Mutational analysis of a minibinder against an archaeal SRPBCC family protein

The target is an SRPBCC family protein from Candidatus Aenigmatarchaeota archaeon. Its binding site is a largely helical surface rich in aromatic and aliphatic side chains, with polar residues in adjoining loops.

Target sequence: MPSWVLEDDCLAPERYVRIVYSGPNPFSVYQSTFGILRRVLEIDPADYQERDFRWDISGDPRGFYVRALVEKKMDSRSVIHFEIIMQGNQPSDPSKNGNLTILIGAKLKTEYKLETPFQQSSLYRALLWIYNFFFYFRIRRGYIKICNDWISRLFAAYKAFLKLE

Starting binder, 80 residues: DDDDELEELIEISEAFEDLMDEAEELYEEYKEEGNDEESLEELVKKVAEELNEFFKDNFGVYFNDGDFNFFFYFFLEVLQ

All structures and binding changes described here are computed predictions rather than laboratory measurements.

In the starting model, binder helix 1 runs along the site, from L6 beside target I139, G142 and Y143 to Y27 beside target P117, F118 and S121. Helix 2 meets target residues between L123 and F135, and helix 3 reaches target S122, L123, A126 and W129. Each design is built on and compared with the current lead, initially this starting binder. Mutations always refer to the binder.

With S13A installed in helix 1, the design is predicted to be a superior binder. S13 lies against target Y131 and F135, whereas alanine retains only Y131. The gain may arise because alanine favors a helix and removes a hydroxyl from largely nonpolar surroundings. S13A is carried forward.

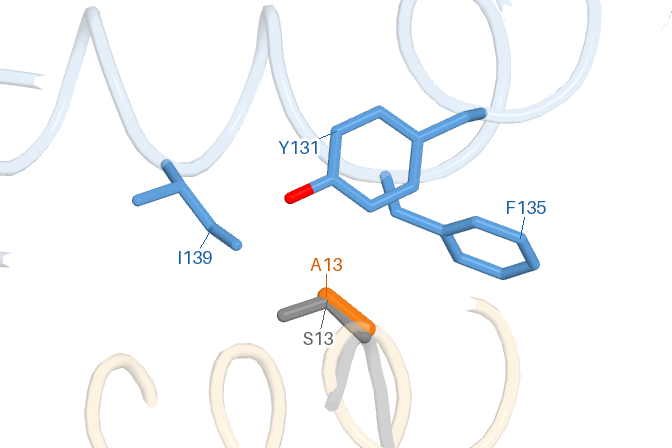
S13A beside target Y131, F135 and I139, with the old side chain gray, the new one orange and target residues blue. Only one of the repeated predictions is pictured each time, with dashes for its possible hydrogen bonds; the text follows the consensus of the predictions, so the two can differ.

A23V is expected to leave the binder about as able to bind the target. Alanine at this helix 1 position touches target F118, and valine also reaches L123 and L127. Binder V47 loses target L127, however, suggesting that packing is merely redistributed. The current lead stands.

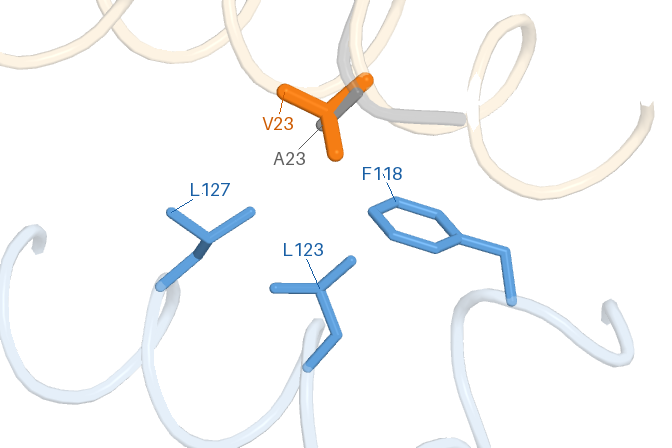
A23V with target F118, L123 and L127.

The F16I+E24R design is predicted to bind far more weakly than the current lead. In helix 1, F16 nestles among target L127, I130, Y131 and F135, while E24 hydrogen-bonds to target T116 and touches F118. The variant cannot be placed reliably, so losing either the aromatic ring or the hydrogen-bond acceptor could be responsible.

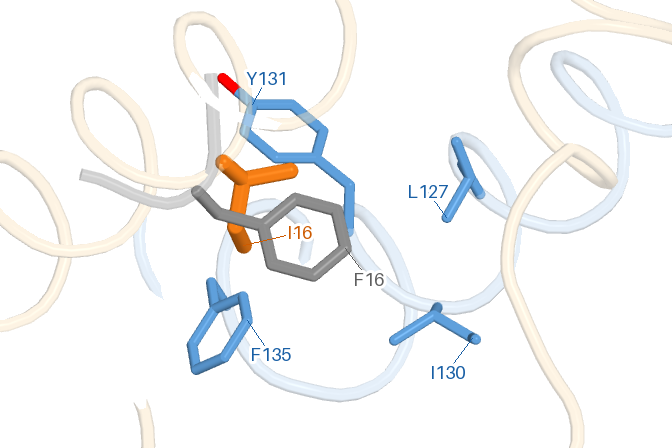
F16I, overlaid on the earlier design's pose, with target L127, I130, Y131 and F135.

F16M+L40R renders the binder much less potent in the prediction. Methionine keeps the same target neighbors as F16, and position 40 in helix 2 has no stable target contact as either residue. Elsewhere, binder L79 loses target S122. A flexible chain may fill the space less well than a flat ring, but an effect of L40R on the binder's fold cannot be excluded.

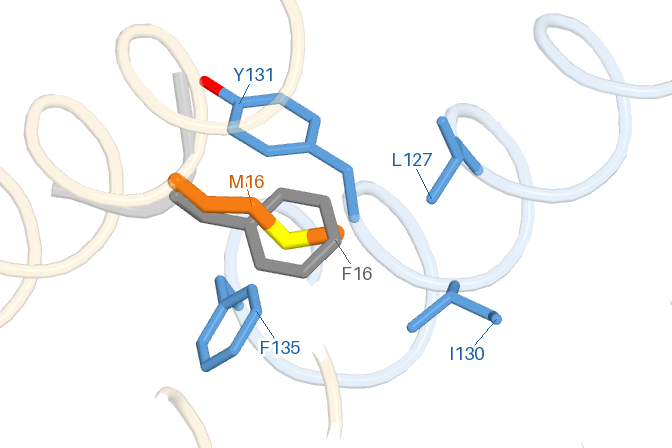
F16M with target L127, I130, Y131 and F135.

L19W+M20K makes predicted binding far weaker. In helix 1, L19 only grazes target L127, while M20 rests against L127 and Y131. No dependable model of the variant complex emerges. Lysine would bring a charge to a hydrophobic patch and tryptophan could crowd it, but their effects are not separated.

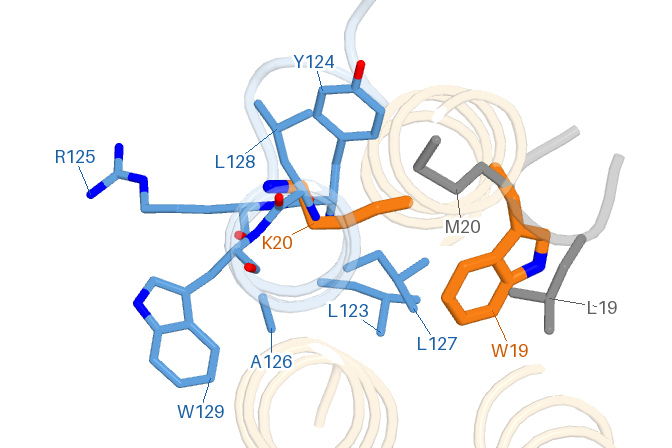
L19W+M20K, overlaid on the earlier design's pose, with target residues L123 through W129.

The binder bearing K31T+L43W falls far short of the current lead in computed binding. K31 in helix 1 brushes target P117, and L43 in helix 2 sits against target L123. The variant's placement is uncertain. An indole may be too bulky for the leucine's space, although K31T could also contribute.

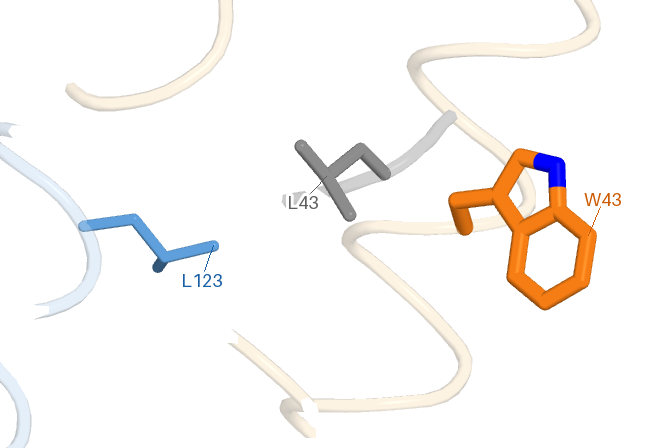
L43W, overlaid on the earlier design's pose, with target L123.

With E33D+F59V installed, the binder is predicted to be superior. Position 33 in helix 1 makes no lasting target contact before or after. In helix 2, F59 touches target F135 and valine does not, and binder L6 also loses target Y143. These contacts do not explain the gain, and neither mutation can be credited alone. Both join S13A in the current lead.

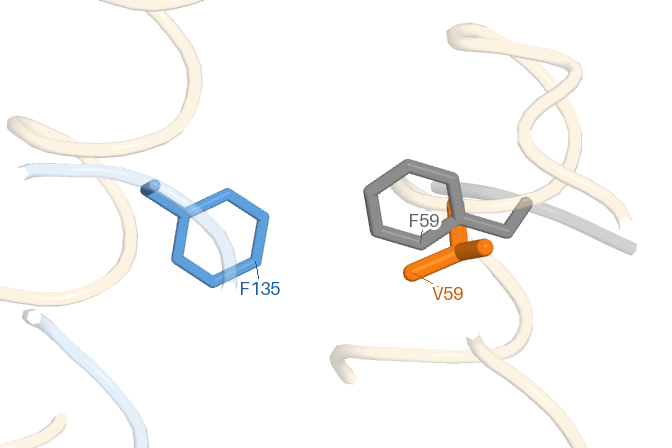
F59V with target F135.

The I10L variant is expected to bind about as well as the current lead. Both isomers contact target I139 from helix 1, suggesting that this spot accepts either branching pattern in a hydrophobic side chain of this size. I10 is retained.

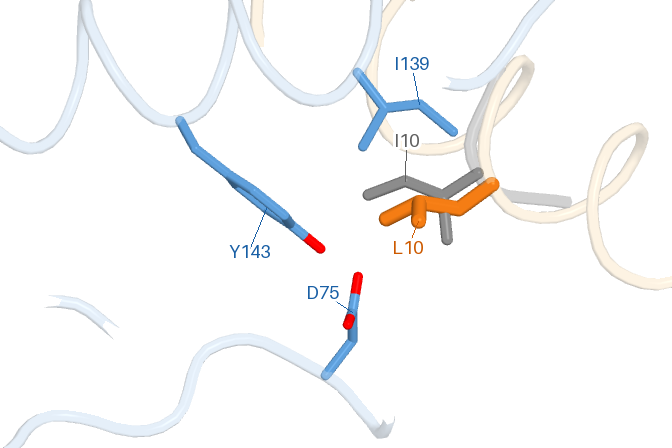
I10L with target D75, I139 and Y143.

The A23V+F71L design is computed to bind about as strongly as the current lead. V23 again adds target L123 and L127 to F118, while binder L43 loses L123 and binder V47 loses L127. Position 71 in helix 3 has no persistent target contact either way. Helix 1 appears to gain what helix 2 gives up, and neither mutation is kept.

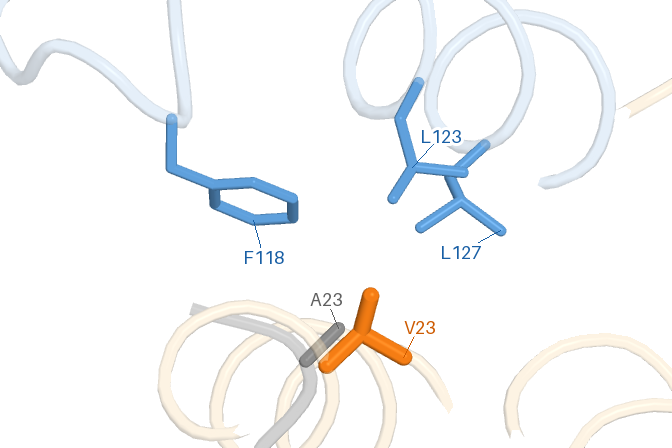
A23V, from A23V+F71L, with target F118, L123 and L127.

L6F+I10L leaves the binder's predicted potency roughly unchanged. The larger F6 keeps target I139 and G142 and extends to Y143, while L10 keeps I139. Binder A13 loses target Y131, which may offset the added aromatic contact. The current lead is unchanged.

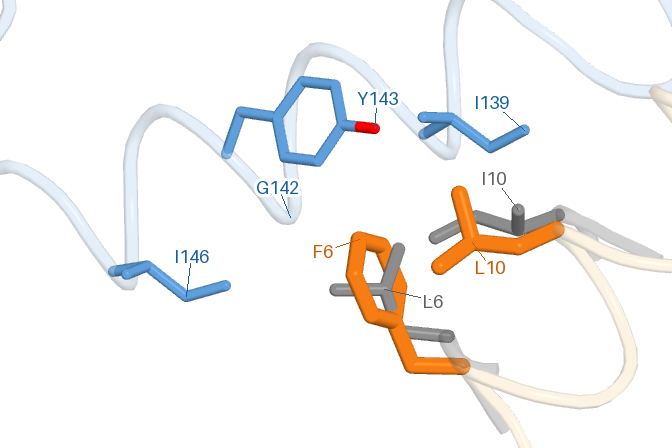
L6F+I10L with target I139, G142, Y143 and I146.

F16R+D67N makes computed binding far weaker. D67 in helix 3 has no stable target contact, whereas F16 occupies the hydrophobic center of the site. The variant gives no trustworthy pose. Placing a charge among target L127, I130, Y131 and F135 is the likelier cause, though it is not tested alone.

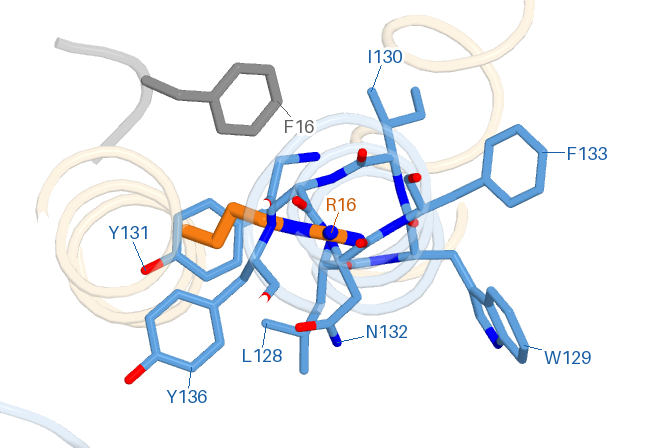
F16R, overlaid on the earlier design's pose, with target residues including I130, Y131 and F135.

The binder bearing F54V is predicted to underperform the current lead by a wide margin. This helix 2 position still touches target F135 as valine. Binder V47 loses target L123, while binder L19 and E24 gain packing against target L127 and T116, respectively. The smaller, beta-branched residue may cover F135 less fully or unsettle helix 2, and the new contacts evidently do not compensate.

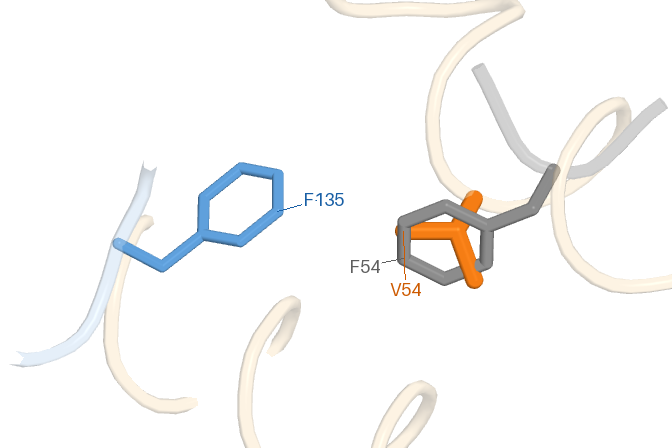
F54V with target F135.

With A23V alone installed on the current lead, which now includes E33D+F59V, the binder is predicted to be about equivalent. Valine once more reaches beyond target F118 to L123 and L127 as binder V47 loses L127. The exchange again appears to cancel out, and A23 stays.

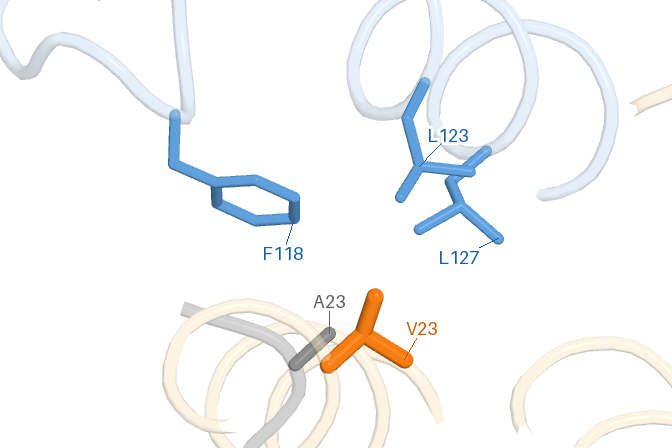
A23V beside target F118, L123 and L127.

A13L is expected to leave the binder far less able to bind the target. Alanine touches only target Y131, and leucine adds F135, Y136 and I139. Yet binder L6 loses target I139 and G142, and binder I10 loses I139. The larger side chain probably acts as a wedge, lifting the start of helix 1 off the site.

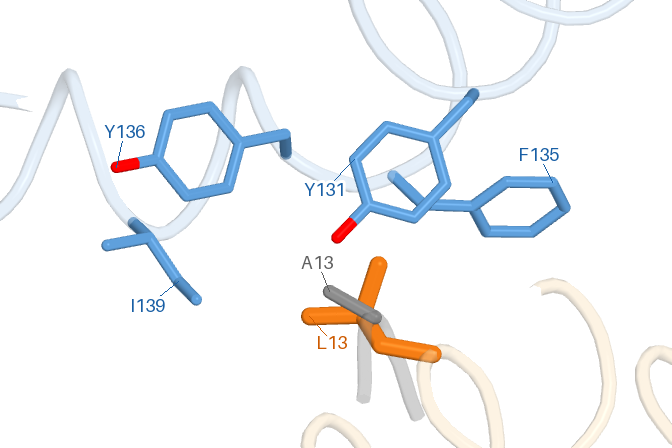
A13L with target Y131, F135, Y136 and I139.

The E17Y+Y62M design is modelled as binding more weakly than the current lead. E17 in helix 1 forms a salt bridge with target R77 and a hydrogen bond to target Y131. Tyrosine touches both and hydrogen-bonds to R77, but forfeits the charge pairing and the bond to Y131. Position 62 in helix 2 makes no lasting target contact in either design. Binder E14 gains a hydrogen bond to target S76 but approaches the like-charged D75, binder M20 gains target L128, and binder V47 loses target L127. Poorer electrostatics plausibly account for the decline, although Y62M may contribute.

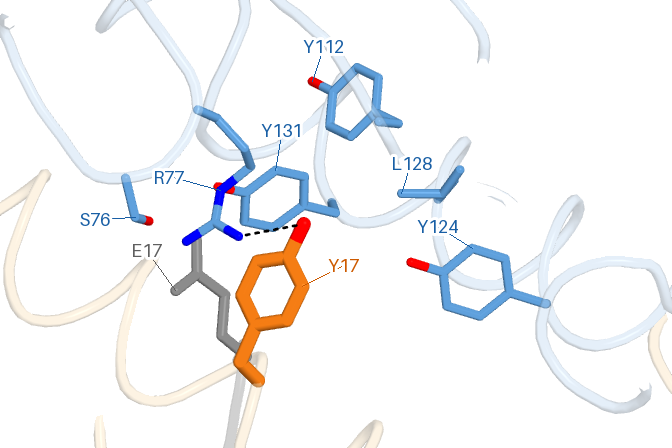
E17Y with target residues including S76, R77 and Y131.

I10D+Y27W renders the binder far less potent by prediction. W27 keeps the tyrosine's contacts with target P117, F118 and S121 and adds L123, and binder M20 gains target L128. At the other end of helix 1, D10 loses target I139, binder L6 loses I139 and G142, and binder A13 loses Y131. The location of these losses suggests, without proving, that aspartate suits this nonpolar surface poorly.

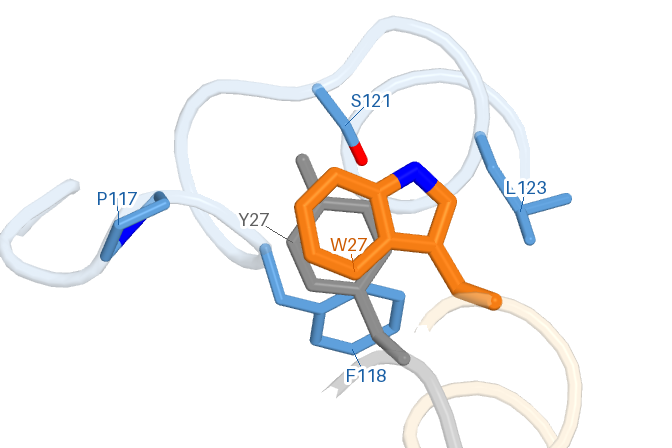
Y27W with target P117, F118, S121 and L123.

A13M makes predicted binding much weaker. Methionine keeps target Y131 and extends to D75, Y136 and I139. Meanwhile binder I10, F16 and E17 lose packing against target I139, I130 and Y131, respectively. As with leucine, added bulk here seems to displace its neighbors.

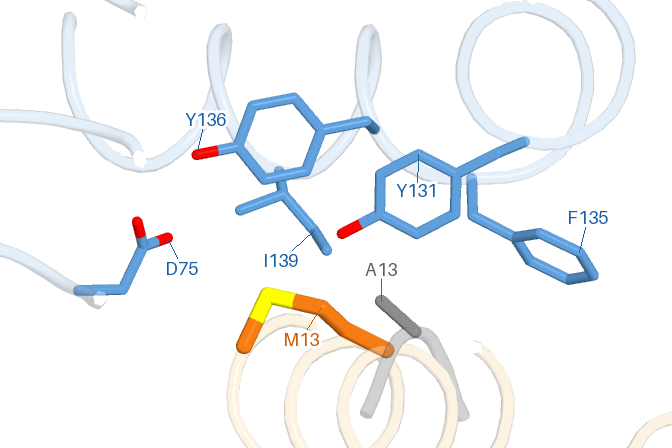
A13M with target D75, Y131, F135, Y136 and I139.

The binder bearing I10A+M20Y greatly underperforms the current lead in modelled binding. Beforehand, I10 meets target I139, and M20 lies among target Y124, L127 and Y131. The variant cannot be positioned with confidence. Alanine may be too short to reach I139, the rigid tyrosine may not fit where methionine does, or both.

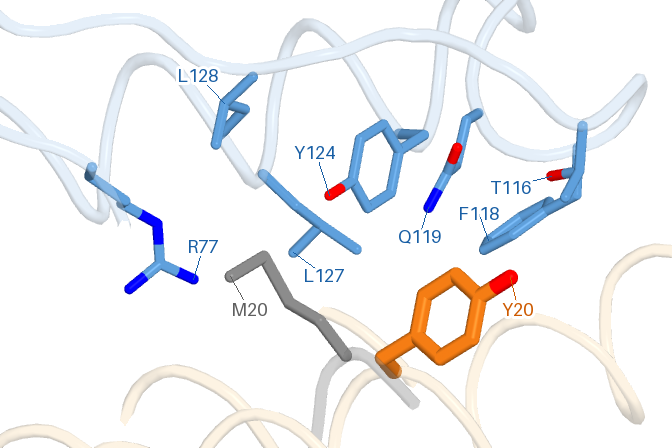
M20Y, overlaid on the earlier design's pose, with target residues including F118, Y124, L127 and L128.

The best design overall is S13A+E33D+F59V, which is predicted to bind better than the starting binder and has a confidently modelled interface.

Final sequence: DDDDELEELIEIAEAFEDLMDEAEELYEEYKEDGNDEESLEELVKKVAEELNEFFKDNVGVYFNDGDFNFFFYFFLEVLQ

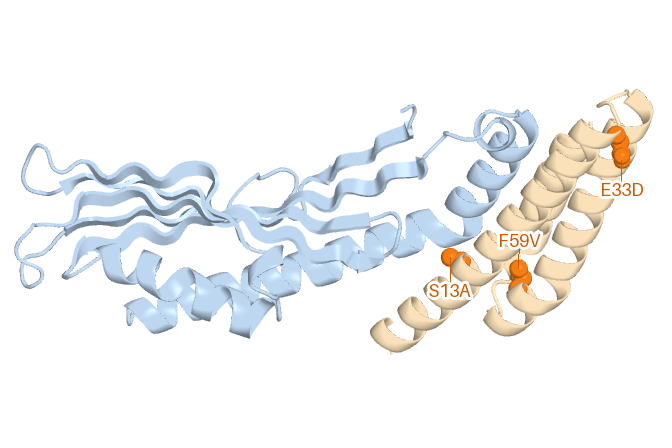
The final complex, with the target pale blue, the binder pale orange and the side chains changed by S13A+E33D+F59V as orange spheres.

Against this target, the predictions favor a closely fitted hydrophobic face on binder helix 1, supported by helix 2. Aliphatic L6, L9 and I10 cover target I139, aromatic F16 sits among target L127, I130, Y131 and F135, and flexible M20 meets target Y124, L127 and Y131. In helix 2, L43, V47, L51, F54 and F55 extend this face, with phenylalanine strongly preferred to valine at position 54. Position 13 is best kept small, with alanine preferred to serine. Acidic binder residues supply the polar contacts: E17 with target R77 and Y131, E24 with target T116, and the untested D2 with target K145.

The predictions most directly disfavor bulk at binder position 13 and shrinking F54 to valine. Paired mutations also argue, less conclusively, against replacing F16 or E17, placing charge at positions 10, 16 or 20, shortening I10, or putting large rings at positions 20 or 43. Extra contacts from V23 or F6 bring no clear predicted benefit, so a new contact is best judged together with those lost around it.